Side-chain edits in a minibinder against an SCP-2 family protein

The binder covered a surface of helices and adjoining loops on an SCP-2 sterol transfer family protein from Oscillospiraceae, possibly one domain of a larger chain. All structures and outcomes below are unverified predictions, computed rather than measured.

Target sequence: MTFQEVFEEIKSMFLKADVSEIKEHLAFQFNMTGEGAGTFYAEIKDGKVIVEPYSYNDRDVQFTCSADTLLKIAKGKMNPITAFTFGKLKIDGALEKALVLQKMI

Starting binder, 94 residues: NLFLQKIQIKNFLKFLKKLPKVKSTKEFEKLRKNYRKEQLQKVKEIKDPEEREEYKELAAESFRAVDVLYKRFKKNGGKSPWLKKKKKKKKKKQ

Modelled complex:
């Protein structure tokens, strides 16, 4: 899959999340590697999800993994804790804020 | 069982929420011990044998993830690399 194909699929999944109760401004950057590599961000602002194919320099957390790994996690086919343990998912930044992402998948 | 996985992930993320406050290796070990205790108690509370075994495996996976975090904590001089978000600026992405 191309970056654009992976991005659009992930974006459609993230936009379905109900984050209306989240009052905090949060930004997450995703650095995808391998086939379909590229960077995008997911932002929660004013109870809404924003997903764009750009970097976010003042992000709270960034994730680095292959596009395939990210798709599997988003589809519930791979446990993110397992992916982290085996080095398939790298997480940098304020790890405690990653809890919000559970609502987006 | 996605329901059990969501419980596991939620409990692991609650553990992560405590990490910015950890100031020493001794404190980390205390949190790690309490987390293991809490997860093992959750296992005992599950009455269905198949679900209990599934959650026991999920808990073990999370224990390994905690150990990865502990290694990073020790490598960072016994201080949380997540504690000091001093450059956390909500400025624009320009």
């Amino acid at each position: 899959m191309t970056f654009q194909e992976v991005f659009e699929e992930i974006k459609s999944m993230f936009l379905k999340a109900d984050v209306s109760e989240i009052k905090e401004h949060l930004a997450f950057q995703f650095n995808m590697t391998g086939e379909g590599a590229g960077t995008f961000y997911a932002e929660i602002k004013d109870g809404k999800v924003i997903v764009e194919p750009y970097s976010y320099n003042d992000r709270d957390v960034q994730f680095t993994c292959s596009a395939d790994t990210l798709l599997k996690i988003a589809k519930g086919k791979m446990n993110p804790i397992t992916a982290f343990t085996f080095g398939k998912l790298k997480i940098d930044g304020a790890l405690e804020k990653a809890l919000v992402l559970q609502k987006m998948i | 069982n996605l329901f059990l996985q969501k419980i596991q992930i939620k409990n692991f993320l609650k553990f992560l929420k405590k990490l910015p406050k950890v100031k020493s290796t001794k404190e980390f070990e205390k949190l790690r011990k309490n987390y293991r205790k809490e997860q093992l108690q959750k296992v005992k509370e599950i009455k269905d044998p198949e679900e209990r075994e599934e959650y026991k495996e999920l808990a073990a996976e999370s224990f390994r993830a905690v150990d990865v975090l502990y290694k990073r904590f020790k490598k960072n001089g016994g201080k949380s690399p997540w504690l000091k978000k001093k450059k956390k600026k909500k400025k624009k992405k320009q």

Initially, binder helix 1 lay across target N79, P80, I81, L95, E96 and L99. Binder helix 3 rested on target F84, and the binder's loop residue W82 met target L95. Each mutant was made from, and compared with, the best design so far, called the incumbent.

1. S62L with K93Y was predicted to render the binder far less potent at binding than the incumbent. In helix 3, S62 had only grazed target I81, whereas leucine settled against it; position 93, in helix 4, made no lasting contact with either side chain. Binder Q8 lost its hold on target N79 and I81, and binder I9 left target P80, suggesting that the added bulk displaced helix 1.

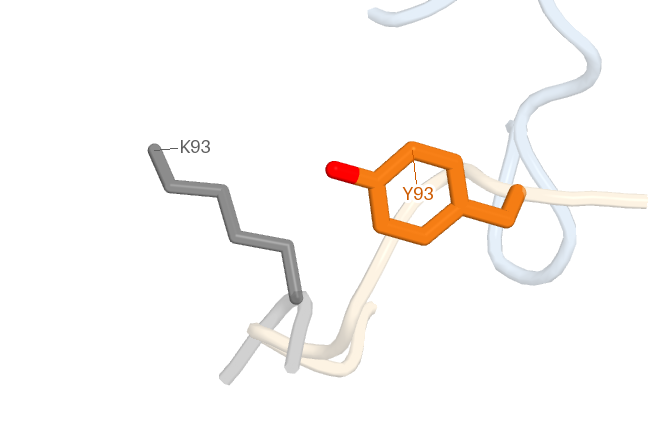
K93Y, with the old binder laid onto the new pose and no target residue near enough to draw; close-ups show old side chains in gray, new ones in orange and target residues in blue. The close-ups each come from a single predicted structure, whose polar contacts are dashed; the description keeps to bonds found in a majority of the models.

2. When Q5D and L16D were made in helix 1, the binder was expected to bind far worse. Q5 had brushed target N79 and L16 had rested on target L95, but the mutant could not be placed reliably. Aspartate at 16 would replace a hydrophobic contact with a negative charge near target E96, a plausible but unisolated cause.

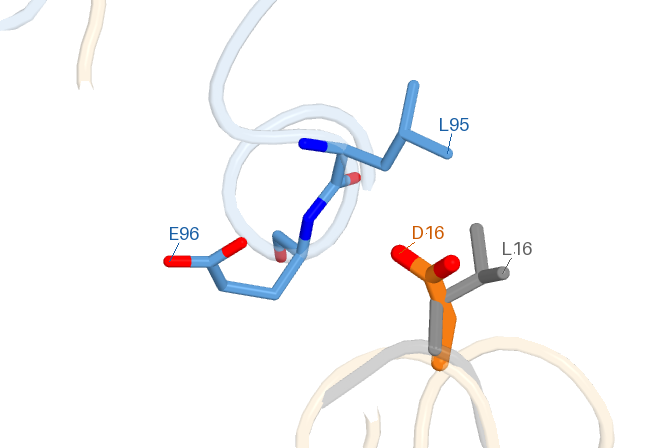
L16D, with the mutant laid onto the earlier pose beside target L95 and E96.

3. With I9Q applied, predicted binding was greatly reduced. I9, in helix 1, had lain against target P80 and I81, and with glutamine no dependable binding arrangement emerged. These nonpolar side chains offer an amide no hydrogen-bonding partner, which probably explained the loss.

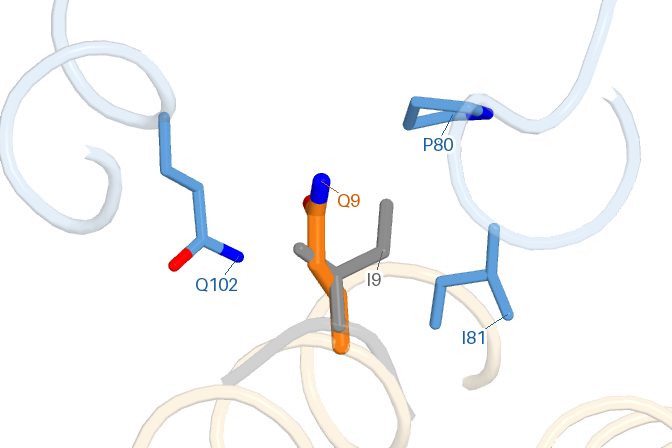
I9Q, with the mutant laid onto the earlier pose beside target P80, I81 and Q102.

4. All told, the K6L and F12H mutant was modelled as binding much more weakly. In helix 1, K6 had skimmed target Q102 and F12 had covered target I81; the mutant's position was uncertain. The smaller, more polar histidine may have shielded I81 poorly, although K6L could also have contributed.

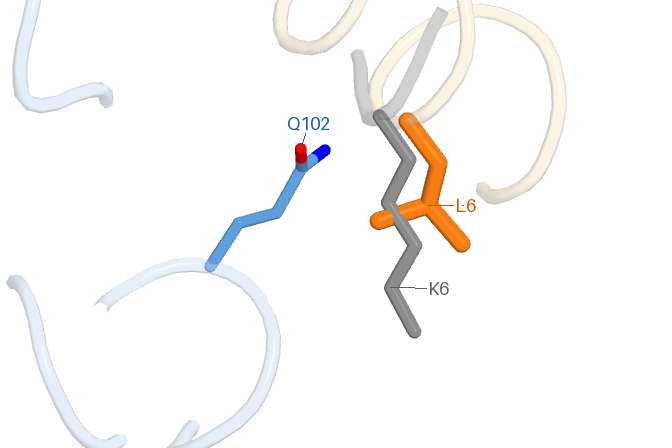
K6L, with the mutant laid onto the earlier pose beside target Q102.

5. With A65T and K92Q, predicted engagement of the target faded sharply, and no trustworthy pose remained. A65, in helix 3, had sat against target F84, while K92, in helix 4, had no lasting partner. Threonine is larger, branched and less favorable in helices, so it may have spoiled a close fit.

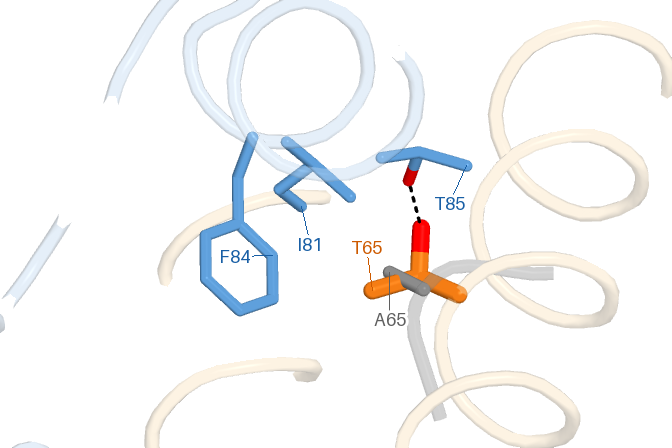
A65T with target I81, F84 and T85.

6. Versus the incumbent, P20R with S62Y was computed to bind far worse. In helix 1, arginine turned the proline's contact with target E96 into a salt bridge, and Y62 leaned on target I81. However, the binder shifted: its I9 and F12 gained target L99, while its Q8 and I9 lost the same contacts as in mutant 1. This recurrence pointed to crowding at position 62.

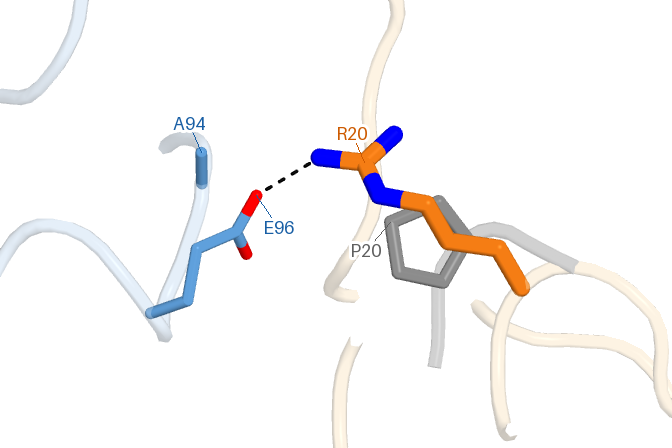
P20R with target A94 and E96.

7. L13I with P20E was predicted to render the binder less potent at binding. Isoleucine, in helix 1, kept the leucine's contact with target L99 and added L95, but E20 lost the proline's contact with target E96, possibly through charge repulsion. The pose also moved, and binder V68 came off target F84 as binder W82 reached it.

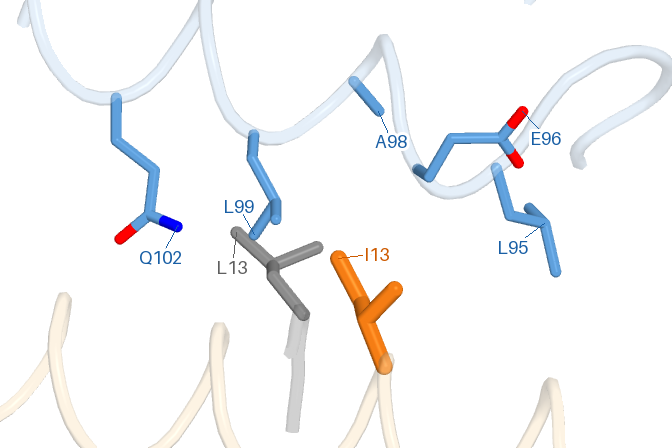
L13I with target L95, E96, A98, L99 and Q102.

8. When I9N was made, the binder was expected to bind far worse. Asparagine gave up the packing on target P80 and I81 and only skirted I81, L99 and Q102. The binder shifted, its Q8 releasing target N79 and I81 and its L16 releasing target L95. Together with I9Q, this implied that position 9 needed a hydrophobic side chain.

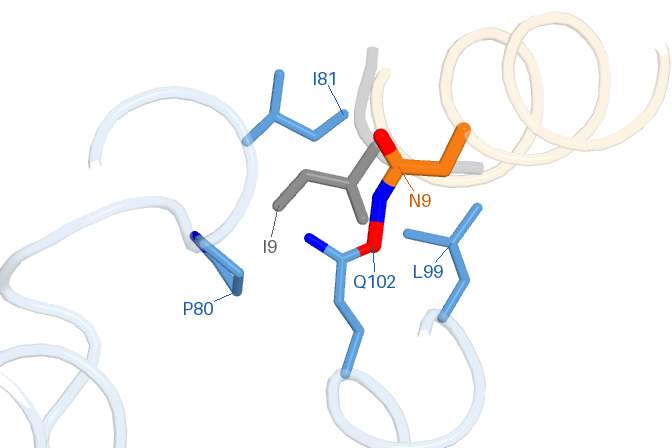
I9N with target P80, I81, L99 and Q102.

9. With S62W and K88I applied, predicted binding was greatly reduced. S62 had been at the edge of target I81 and K88, in helix 4, had no stable partner; the mutant had no reliable placement. Every enlargement of position 62 had now fared badly, consistent with limited room, although each came with a second edit.

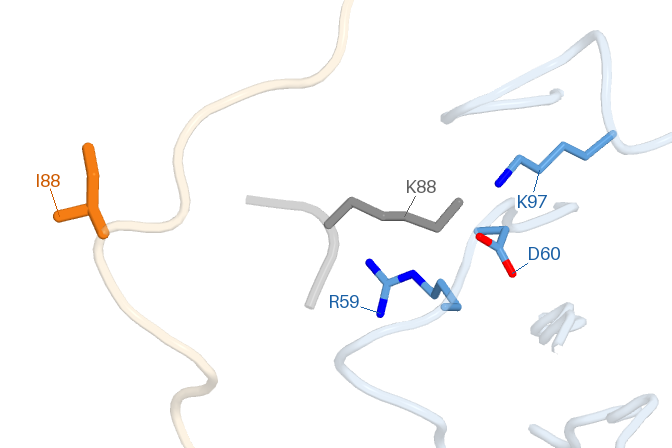
K88I, with the mutant laid onto the earlier pose beside target R59, D60 and K97.

10. All told, the V68I mutant was modelled as binding much more strongly, and it became the incumbent. Valine, in helix 3, had contacted target F84; isoleucine kept F84 and also reached T85. Binder K6 and I9 gained contact with target I105. The extra carbon probably filled a gap while preserving the branched shape.

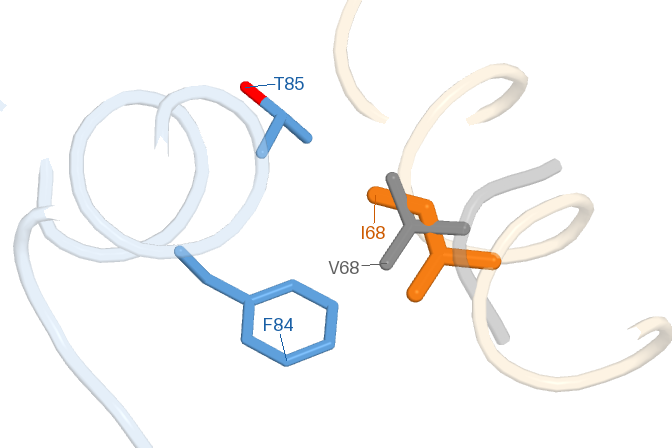
V68I with target F84 and T85.

11. With I68L and K87I, predicted engagement faded relative to the new incumbent. Leucine met target F84 and T85 as isoleucine had, and position 87, in helix 4, remained marginal to target D58. The contacts did not explain the decline; altered branching at 68 and loss of a positive charge near D58 were both possible causes.

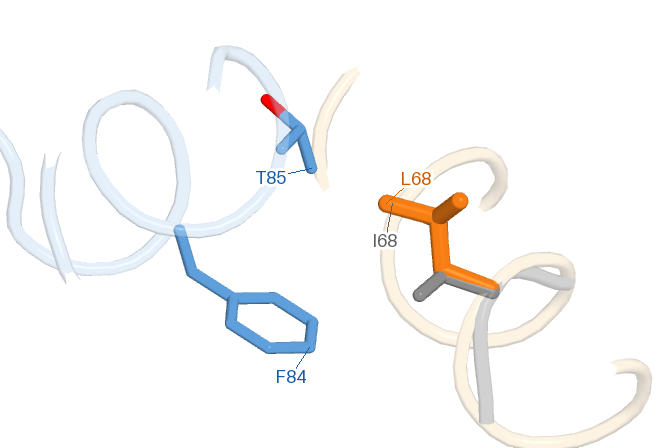
I68L with target F84 and T85.

12. Versus the incumbent, L69Y with K88H was computed to bind far worse. Tyrosine, in helix 3, retained the leucine's contacts with target F84 and L95. Histidine lay against target Y56, whereas lysine had only grazed Y56 and D58. Binder K6 and I9 left target I105, perhaps because the larger ring at 69 pushed the surfaces apart, though neither edit was tested alone.

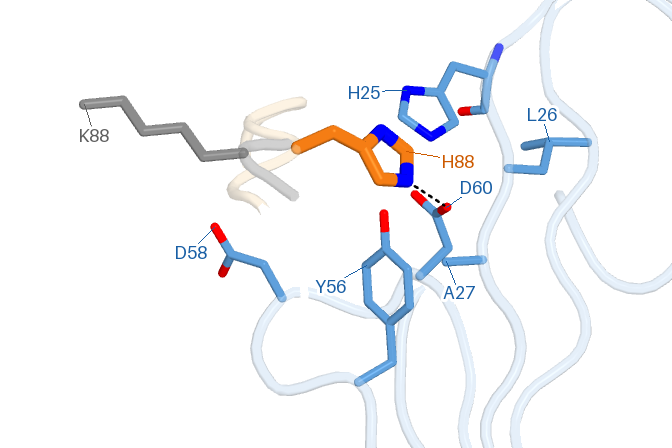
K88H with target H25, L26, A27, Y56, D58 and D60.

13. E61I with L83K was predicted to render the binder more potent at binding, and this mutant became the incumbent. E61, in helix 3, had contacted target T82 and T85, hydrogen-bonding to the latter. Isoleucine kept both contacts, made a backbone hydrogen bond to T85 and added target I81. Loop position 83, previously just touching target A94, now brushed G93 as well. Binder R64 gained target T85 and F86, and binder K84 gained target D58. Wider nonpolar coverage and extra positive charge near an acidic loop may each have helped.

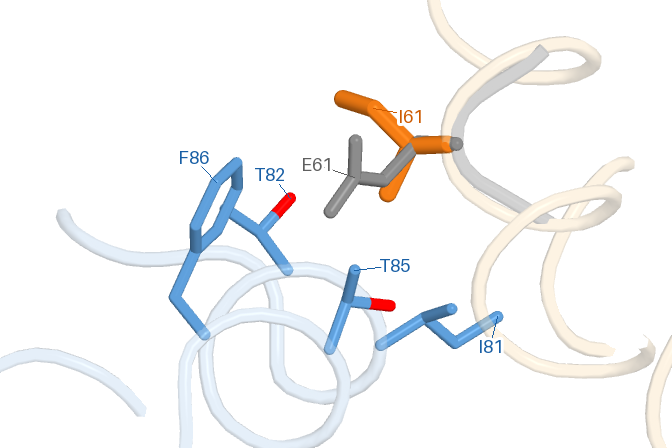
E61I with target I81, T82, T85 and F86.

14. When L16R was made, the binder was expected to bind far worse. Arginine retained the leucine's contact with target L95 and added a salt bridge to target E96 and a hydrogen bond to the target's G93 backbone. Yet the pose shifted, and binder Q5, K6 and I9 lost target N79, I105 and L101, respectively. As with aspartate, a charge here seemed a poor substitute for leucine's hydrophobic fit.

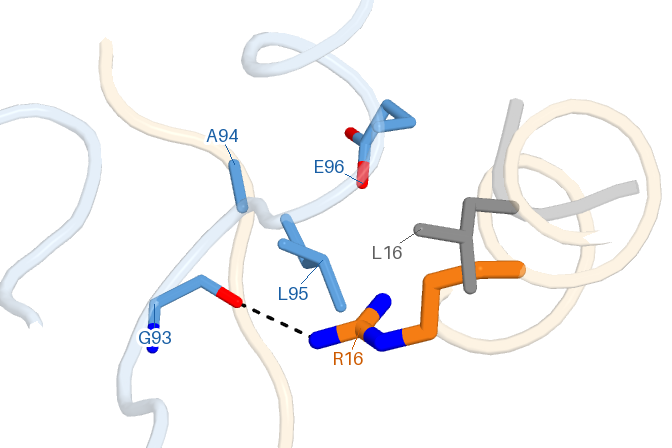
L16R with target G93, A94, L95 and E96.

15. With R72K applied, predicted binding was roughly maintained, and the incumbent stayed. Arginine, in helix 3, had lain against target F84, whereas lysine found no lasting partner. That contact therefore appeared dispensable.

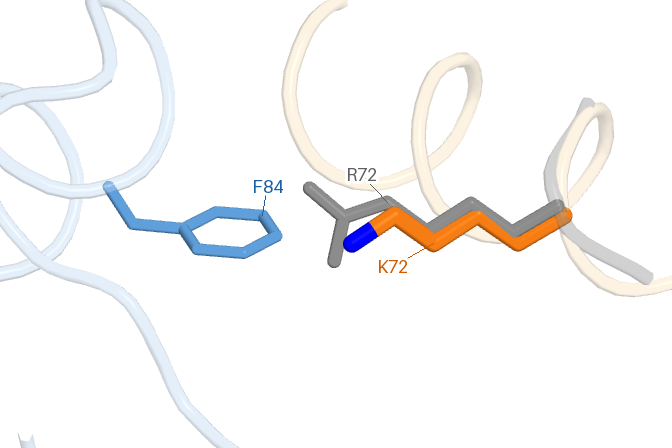
R72K with target F84.

16. All told, the W82F mutant was modelled as binding much the same and was not adopted. Phenylalanine took over the tryptophan's contact with target L95, suggesting that the smaller ring sufficed. Binder R72 exchanged target F84 for a salt bridge with target D92, and binder K83 made a backbone-to-backbone hydrogen bond with target G93, without evident net benefit.

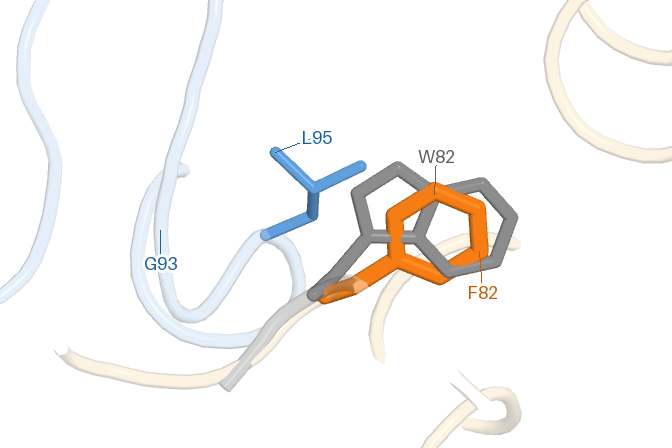
W82F with target G93 and L95.

17. With K90L, predicted engagement remained about steady, leaving the incumbent in place. Neither lysine nor leucine at this helix 4 position held on to the target, which probably accounted for the tolerance.

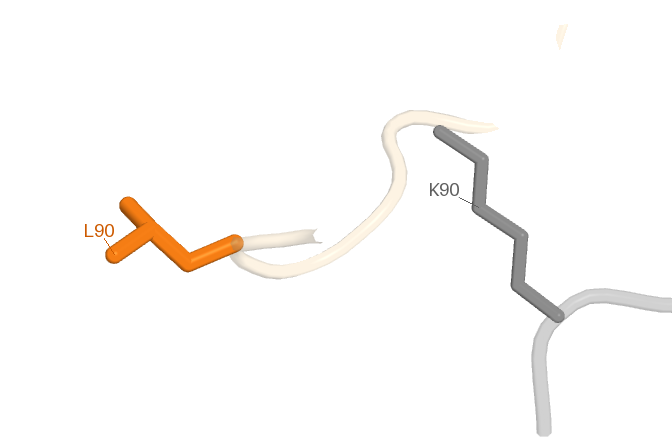
K90L, with the old binder laid onto the new pose and no target residue near enough to draw.

18. Versus the incumbent, W82F with K90L was computed to bind about equally well and was not kept. F82 again covered target L95, and L90 stayed clear. The polar contacts of mutant 16 returned, and binder R72 also hydrogen-bonded to the target's I91 backbone. The helix 1 contacts lost in mutant 14 were lost here too, so their loss alone probably did not explain that earlier decline.

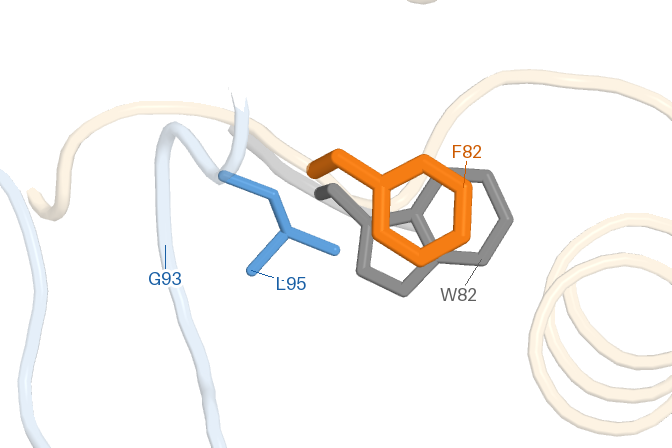
W82F in the double mutant, with target G93 and L95.

The best design overall was mutant 13, carrying E61I, V68I and L83K. It was predicted to bind far better than the starting design, with a confidently modelled interface.

Final binder: NLFLQKIQIKNFLKFLKKLPKVKSTKEFEKLRKNYRKEQLQKVKEIKDPEEREEYKELAAISFRAVDILYKRFKKNGGKSPWKKKKKKKKKKKQ

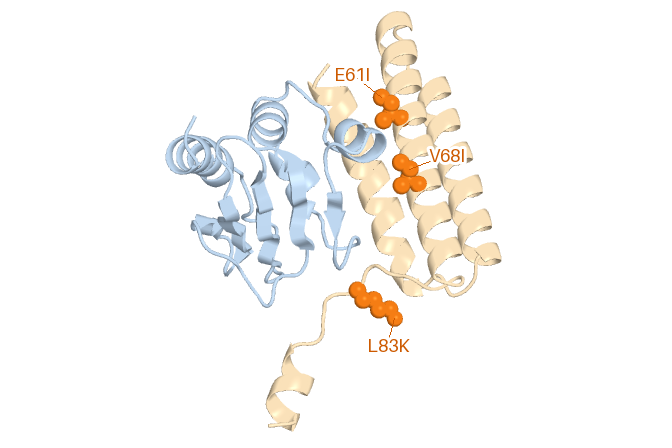
The final complex, with the target in pale blue, the binder in pale orange and side chains differing from the start as orange spheres.

The predictions favored close hydrophobic packing on target P80, I81, F84, T85 and L95. In binder helix 1, the clearest preferences were for isoleucine at 9 and leucine at 16, with F12 and L13 extending the nonpolar face and Q8 hydrogen-bonding to target N79. In helix 3, isoleucine at 68 was the only gain traced to a single edit. Paired edits tentatively favored isoleucine at 61, small residues at 62 and 65, leucine at 69 and lysine at loop position 83, next to K84, which formed salt bridges with target D58 and D60. Position 82 accepted either aromatic residue tested, and positions 72 and 90 tolerated their substitutions. The predictions argued against amides at 9, charges at 16 and bulk at 62, and salt bridges to target E96 did not rescue mutants whose pose had shifted.